Designing a nanobody against a YezG family immunity protein

The target is an immunity protein of the YezG family from Eubacteriales, possibly a single domain of the full protein.

Target sequence: MMNDKIYQLIFDAVSDFLPEEWTDLIVYLEHGEEAYSYCFYVKTHGKYIKCFDLNIPEEKLLAAFARIEKKVSTERNKLDKCWSNMTMIIDGNGNMKTDFDYTDLSRGNYHYKKAWKKKYLV

The binder is a nanobody, and its starting sequence is: EVKLVESGGGLVQPGGSLRLSCAASGSISRMVLMGWYRQTPGKQRDLVADIDITDGTEYGDSVKGRFTISRDNTKNTVYLQMNSLKPEDTAVYYCYGRDRRFKQYWGQGTQVTVSS

Structure prediction before any mutation:
């Protein structure tokens, strides 16, 4: 089980990027053996917008994700069974939920990401 | 193919200085994160210092104030200035990097030995 402080760290790292009015934040943290795939979606004015579409300089997002990954990898390496994807959900009332997935993504993640979007970006 | 090429390790007396360099050869774009970890036999690698693409830095607690990481953006190269070296700084120092597609790279390691 991951340390509860990690979730606050993740939110703090991305919160400066969020538009002033937002209702839902969905964070996607995928981990592989040698690489990771991180993004988030924010719901604003009734629509989900991917972090790379928020007019944020890409280098700032990449730096924030690298800093998150360092902390997340430390906590993940302590686990007996390592998740391949973590979804962190913050709704408009400030309630936070996390979902862990153990699906083997070593053969590709296209179909997984497609299903993930249908499940979470509602 | 991207390779991390390290230089600058060696033997130094306590209180001395060393400067490590790590260049990312074969890279088309700047690395998102570069830096060093160190490892002594039987222990996990510990963060020494790193610098991200926005020039943000992080240091391990035991090296703060003594070590300085810097970057040459034109060469995709990072430098670690190690001052006031102590015997407990003796370790293999591994260069570490992440590219813009989040693939990680490790250098071969360079030995730093601080001994009378």

The site is a helical stretch of the target from E58 to S73, together with strand residues Y36 and Y38 and the loop from E33 to A35. Numbering runs sequentially along each chain, with no antibody scheme. Every structure and binding effect described here is inferred by computation rather than observed.

If the binder carries D to N at position 50, in CDR2, and R to N at position 98, in CDR3, how does it fare against the starting design? Likely worse, so neither mutation is kept. The binder's D50 forms salt bridges with target R67 and K70, whereas neutral N50 offers only a hydrogen bond to R67. Its R98 lies against target Y36 and pairs with E69, which N98 only grazes. The binder's E58 also loses its bridge to target K70. Lost charge pairing is a plausible cause, but this step cannot divide the blame between the mutations.

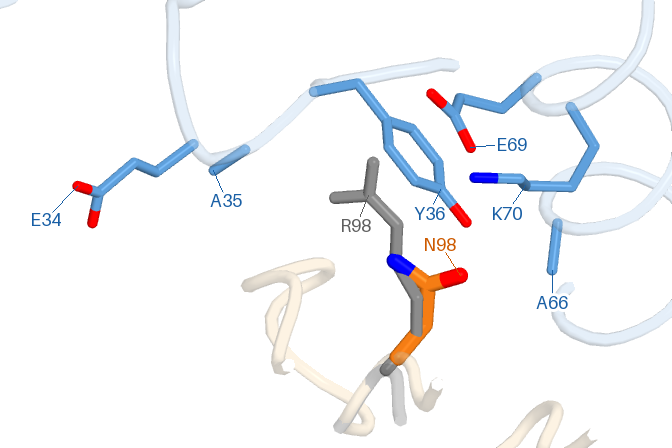
R to N at binder position 98, with the old side chain in gray, the new one in orange and target E34, A35, Y36, A66, E69 and K70 in blue. Dashes in these pictures mark polar contacts in a single prediction; the description keeps to bonds found in a majority of the models.

How does L to F at position 33, in CDR1, change affinity for the target? It probably lowers it sharply, and the leucine stays. The binder's L33 rests on target A66, while the larger ring also reaches R67 and K70. Extra contact need not help: the ring may crowd target residues that pair with the acids of CDR2.

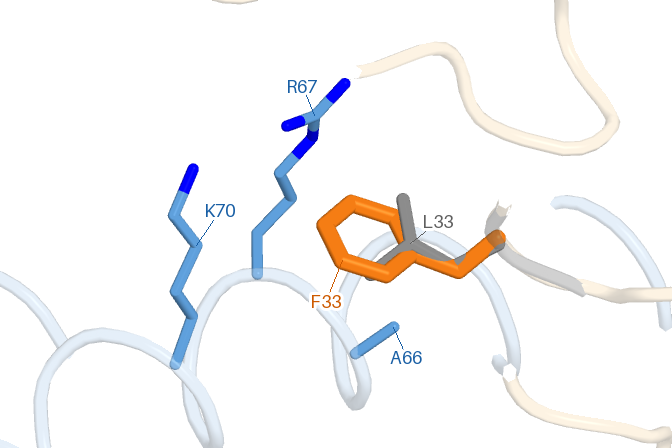
L to F at binder position 33, beside target A66, R67 and K70.

True or false: T to V at position 54, in CDR2, with F to L at position 102, in CDR3, would boost affinity? True, predicted affinity goes up, and this becomes the best design so far. Valine replaces threonine's hydroxyl with a methyl group and lies against target E59 as well as K60. The binder's F102 touches target Y36, L62 and F65; L102 gives up L62 but adds Y38, A66 and E69. Elsewhere, binder R101 meets target A35, while R98 leaves target Y36 and R100 loses its bridge to target E59. Leucine may fit better between the helix and strand, though either mutation could account for the gain.

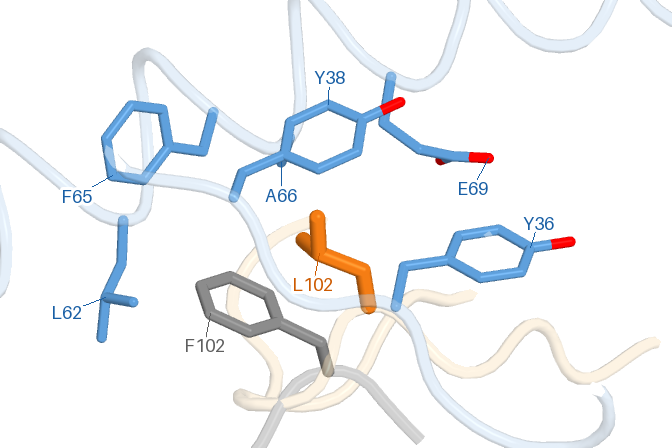
F to L at binder position 102, among target Y36, Y38, L62, F65, A66 and E69.

With D to L at position 52 and G to S at position 56, both in CDR2, how does the binder compare with the best design so far? Likely far worse, and both mutations are dropped. The binder's D52 sits against target A63 and forms a salt bridge with R67, which also takes a hydrogen bond from the backbone of binder G56. The variant has no reliably modelled placement, so its contacts are unknown. Leucine cannot pair with arginine's charge, and serine may restrict the loop's shape.

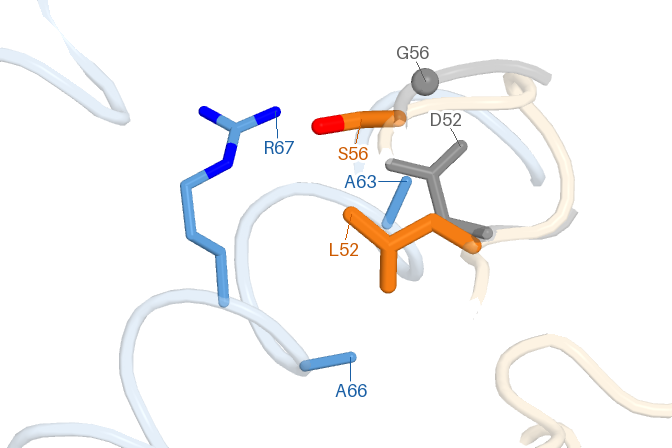
D to L at binder position 52 and G to S at position 56, near target A63, A66 and R67.

What does D to S at position 52 do to affinity on its own? It probably lowers it, so the aspartate stays. Serine is small and polar but uncharged, and it only brushes target A63 and R67. Binder R100 regains its bridge to target E59, without making up the loss. This single mutation suggests that the pairing of binder D52 with target R67 matters.

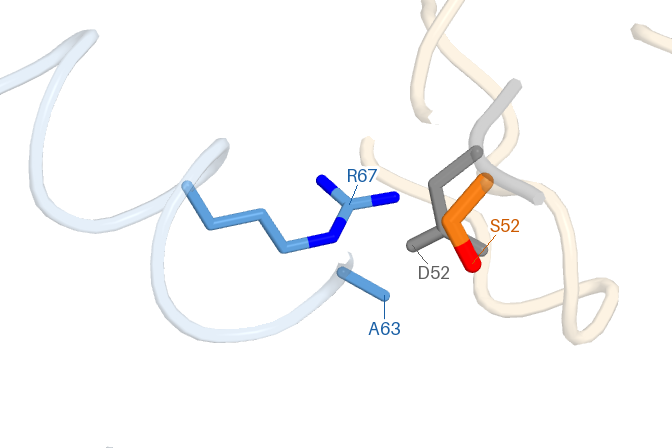
D to S at binder position 52, beside target A63 and R67.

True or false: D to Y at position 52, with I to H at position 53, would strengthen binding? False; predicted affinity falls steeply, and the pair is discarded. Tyrosine removes the charge facing target R67, and histidine puts a polar ring where binder I53 leans on target E59. No dependable arrangement of the complex emerges, and the histidine's own effect remains unknown.

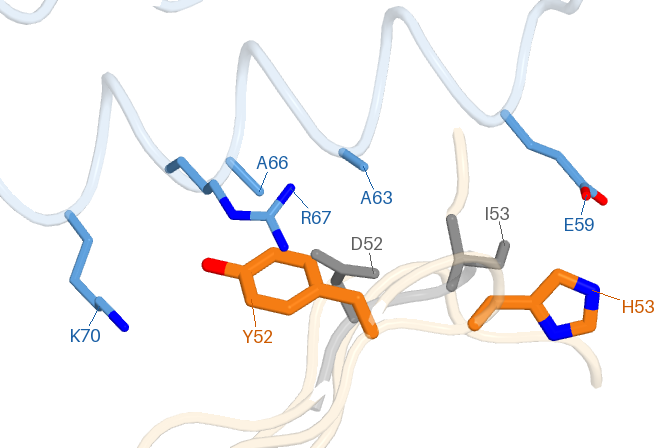
D to Y at binder position 52 and I to H at position 53, near target E59, A63, A66, R67 and K70.

Were the binder to carry S to E at position 29, in CDR1, how would it fare? Likely on par with the best design so far, which stays in place. Neither side chain makes lasting contact with the target, so the new charge has no evident partner. The bridge from binder R100 to target E59 returns, with no clear benefit.

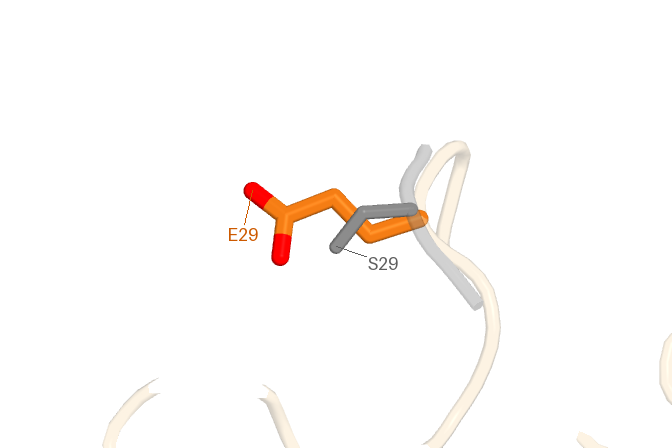
S to E at binder position 29, with no target residue close enough to be drawn.

How does D to W at position 52 affect affinity? It probably lowers it a great deal, and the mutation is dropped. The variant cannot be placed on the target with confidence. Like serine, tryptophan cannot form the salt bridge to target R67, and its worse result suggests that bulk beside target A63 adds to the cost.

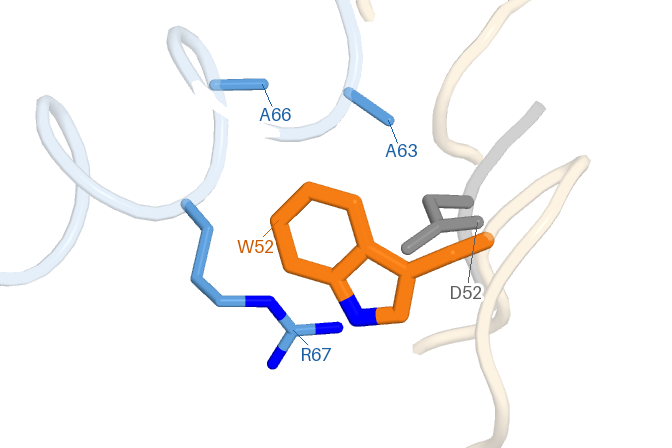
D to W at binder position 52, near target A63, A66 and R67.

True or false: D to S at position 52, with E to Q at position 58, also in CDR2, would raise affinity? False; it is predicted to drop heavily, and neither mutation is kept. In the best design so far, the binder's E58 forms salt bridges with target R67, K70 and K71. Glutamine has a similar shape without the charge, and the variant's position on the target is uncertain. Since S52 alone costs less in the same design, the charge at binder position 58 appears to contribute too.

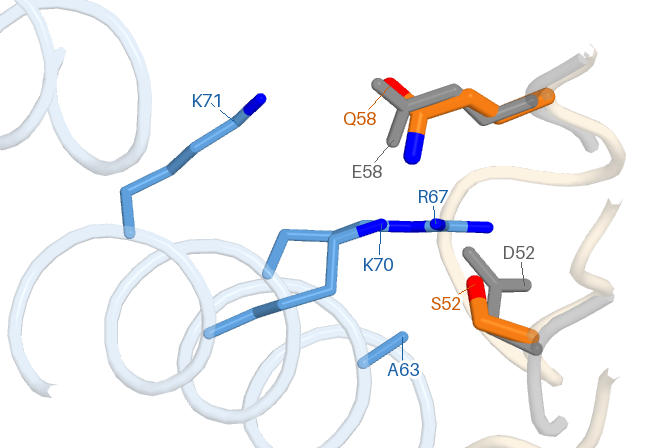
E to Q at binder position 58 and D to S at position 52, laid onto the earlier design's pose beside target A63, R67, K70 and K71.

If the binder carries R to I at position 98, how does it compare? Likely better, and it becomes the best design so far. The salt bridge from binder R98 to target E69 goes, and isoleucine settles against target A66 and K70. Binder V32 takes over from L33 against target A66, Y96 meets target K70, and K103 meets target Y36. A branched hydrocarbon may suit the alanine and the lysine's carbon chain better than a positive charge does. Polar N98, tried earlier alongside another mutation, hardly touches this surface.

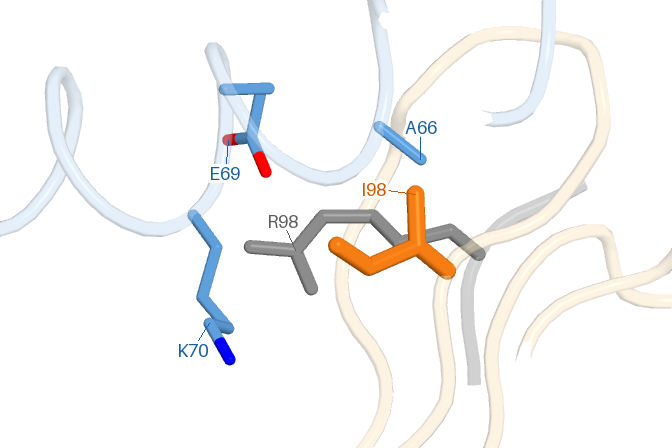
R to I at binder position 98, beside target A66, E69 and K70.

How do D to S at position 52 and L to Y at position 102 change affinity? They probably lower it substantially, and both are dropped. Again, binder S52 loses the bridge to target R67. Y102 keeps the leucine's partners and adds target L62, while binder K103 leaves target Y36. The wider contact does not rescue the design, but with the serine present the tyrosine cannot be judged alone.

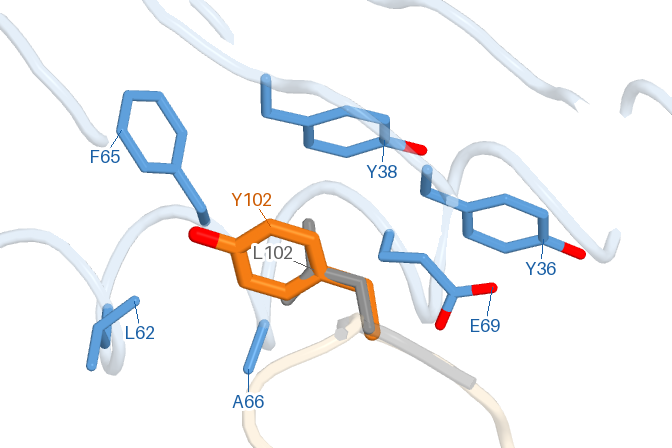
L to Y at binder position 102, among target Y36, Y38, L62, F65, A66 and E69.

True or false: V to A at position 32, in CDR1, with Y to R at position 96, in CDR3, would improve binding? False; predicted affinity stays about level, and the pair is not adopted. The binder's A32 keeps contact with target L62 but loses A66, which binder L33 now covers. R96 lies against target K70, as the tyrosine does, but brings a like charge close to it. Binder R100 loses its bridge to target E58, while I53 gains contact with target A63. These gains and losses may offset one another.

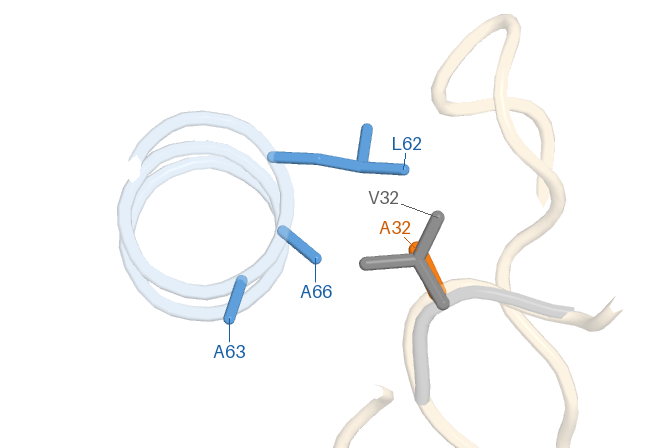
V to A at binder position 32, near target L62, A63 and A66.

Were the binder to carry R to P at position 30, in CDR1, how would it fare? Likely about as well as the best design so far, which is retained. The binder's R30 forms a salt bridge with target E59, whereas proline makes no consistent contact. That bridge seems dispensable, perhaps because water competes for both charges.

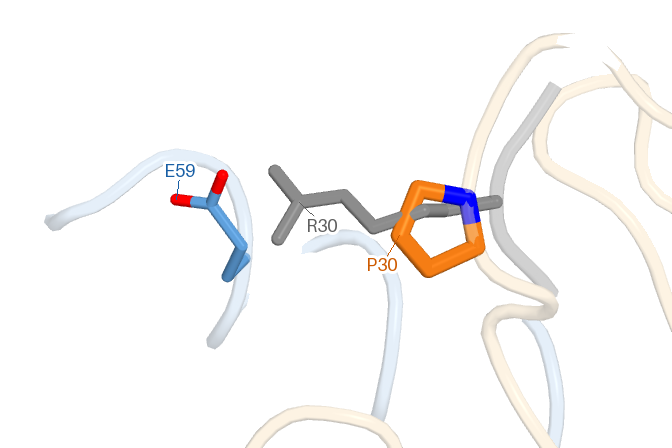
R to P at binder position 30, near target E59.

What does L to G at position 33 do to affinity? It probably lowers it severely, so the leucine stays. By now the binder's L33 only skims target A66, R67 and K70, so its direct contacts do not explain the loss. With glycine, however, binder V32 leaves target A66 and K103 leaves target Y36. Given that phenylalanine also fares badly, leucine may be the size needed to support the neighboring loops.

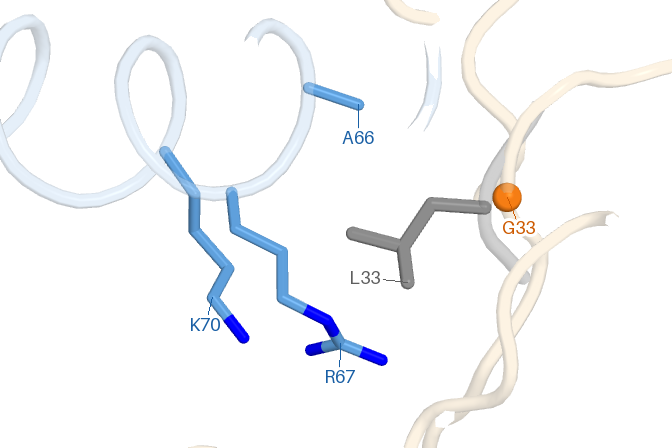
L to G at binder position 33, near target A66, R67 and K70.

True or false: T to E at position 57, in CDR2, would boost affinity? False; it is predicted to stay level, and the threonine remains. Both side chains make only glancing contact with target R67. An added acid apparently gains little unless it is positioned to pair with the positive charge.

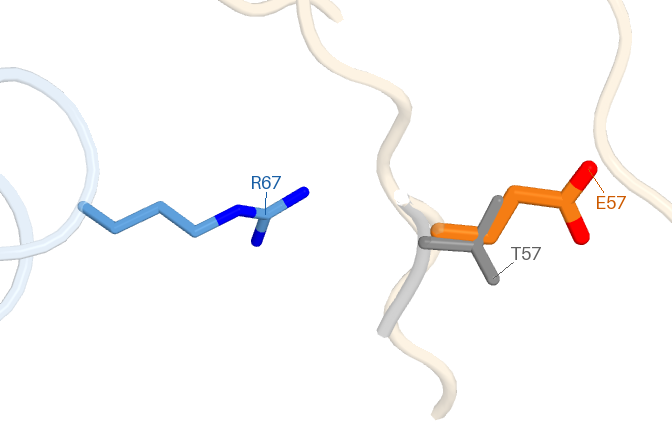
T to E at binder position 57, near target R67.

With D to Y at position 52 and V to M at position 54, how does the binder fare? Likely far worse than the best design so far, and neither mutation is kept. Binder M54 touches target E59 and K60, as valine does. Y52 lies against target A63 and R67 but forms no salt bridge. Target R67 also loses its bridge to binder D50 and its hydrogen bond to the G56 backbone, and binder R100 loses its bridge to target E58. Disruption around R67 fits the other results at position 52, although methionine's share is unknown.

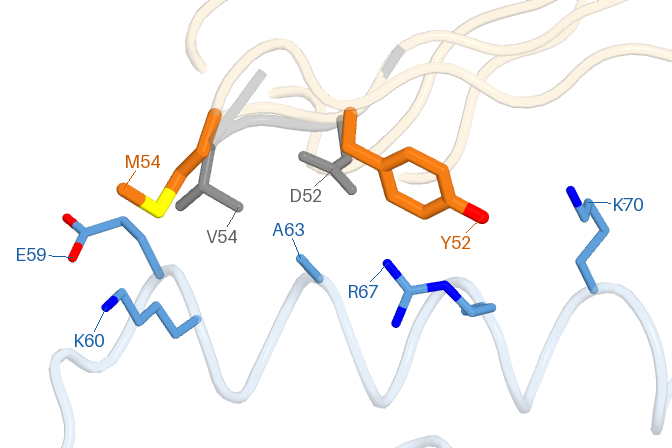
D to Y at binder position 52 and V to M at position 54, near target E59, K60, A63, R67 and K70.

The best design overall carries T to V at position 54, R to I at position 98 and F to L at position 102. It is predicted to bind far better than the starting design, with a confidently modelled interface.

Final sequence: EVKLVESGGGLVQPGGSLRLSCAASGSISRMVLMGWYRQTPGKQRDLVADIDIVDGTEYGDSVKGRFTISRDNTKNTVYLQMNSLKPEDTAVYYCYGIDRRLKQYWGQGTQVTVSS

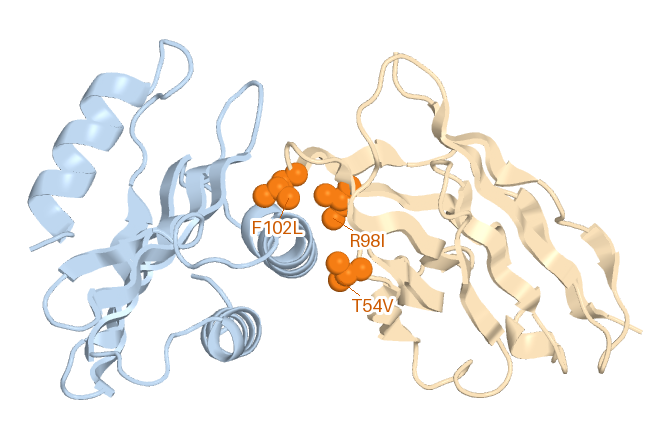
The whole final complex, with the target in pale blue, the binder in pale orange and side chains that differ from the start as orange spheres.

Against this target, the predictions favor acids at binder positions 50, 52 and 58, facing the positive patch of target R67, K70 and K71, with the G56 backbone also holding R67. The evidence is strongest for D52, since every design that replaces it fares worse. Beside this patch, they favor medium-sized hydrophobic side chains: I98 against target A66 and K70, and L33 nearby. L102, against target Y36, Y38 and F65, and V54, against target E59 and K60, are favored as a pair. Binder positions 29, 30 and 57 appear tolerant of the changes tried. The predictions argue against neutralizing the CDR2 acids, placing bulk at position 52, or swapping L33 for a ring or a glycine.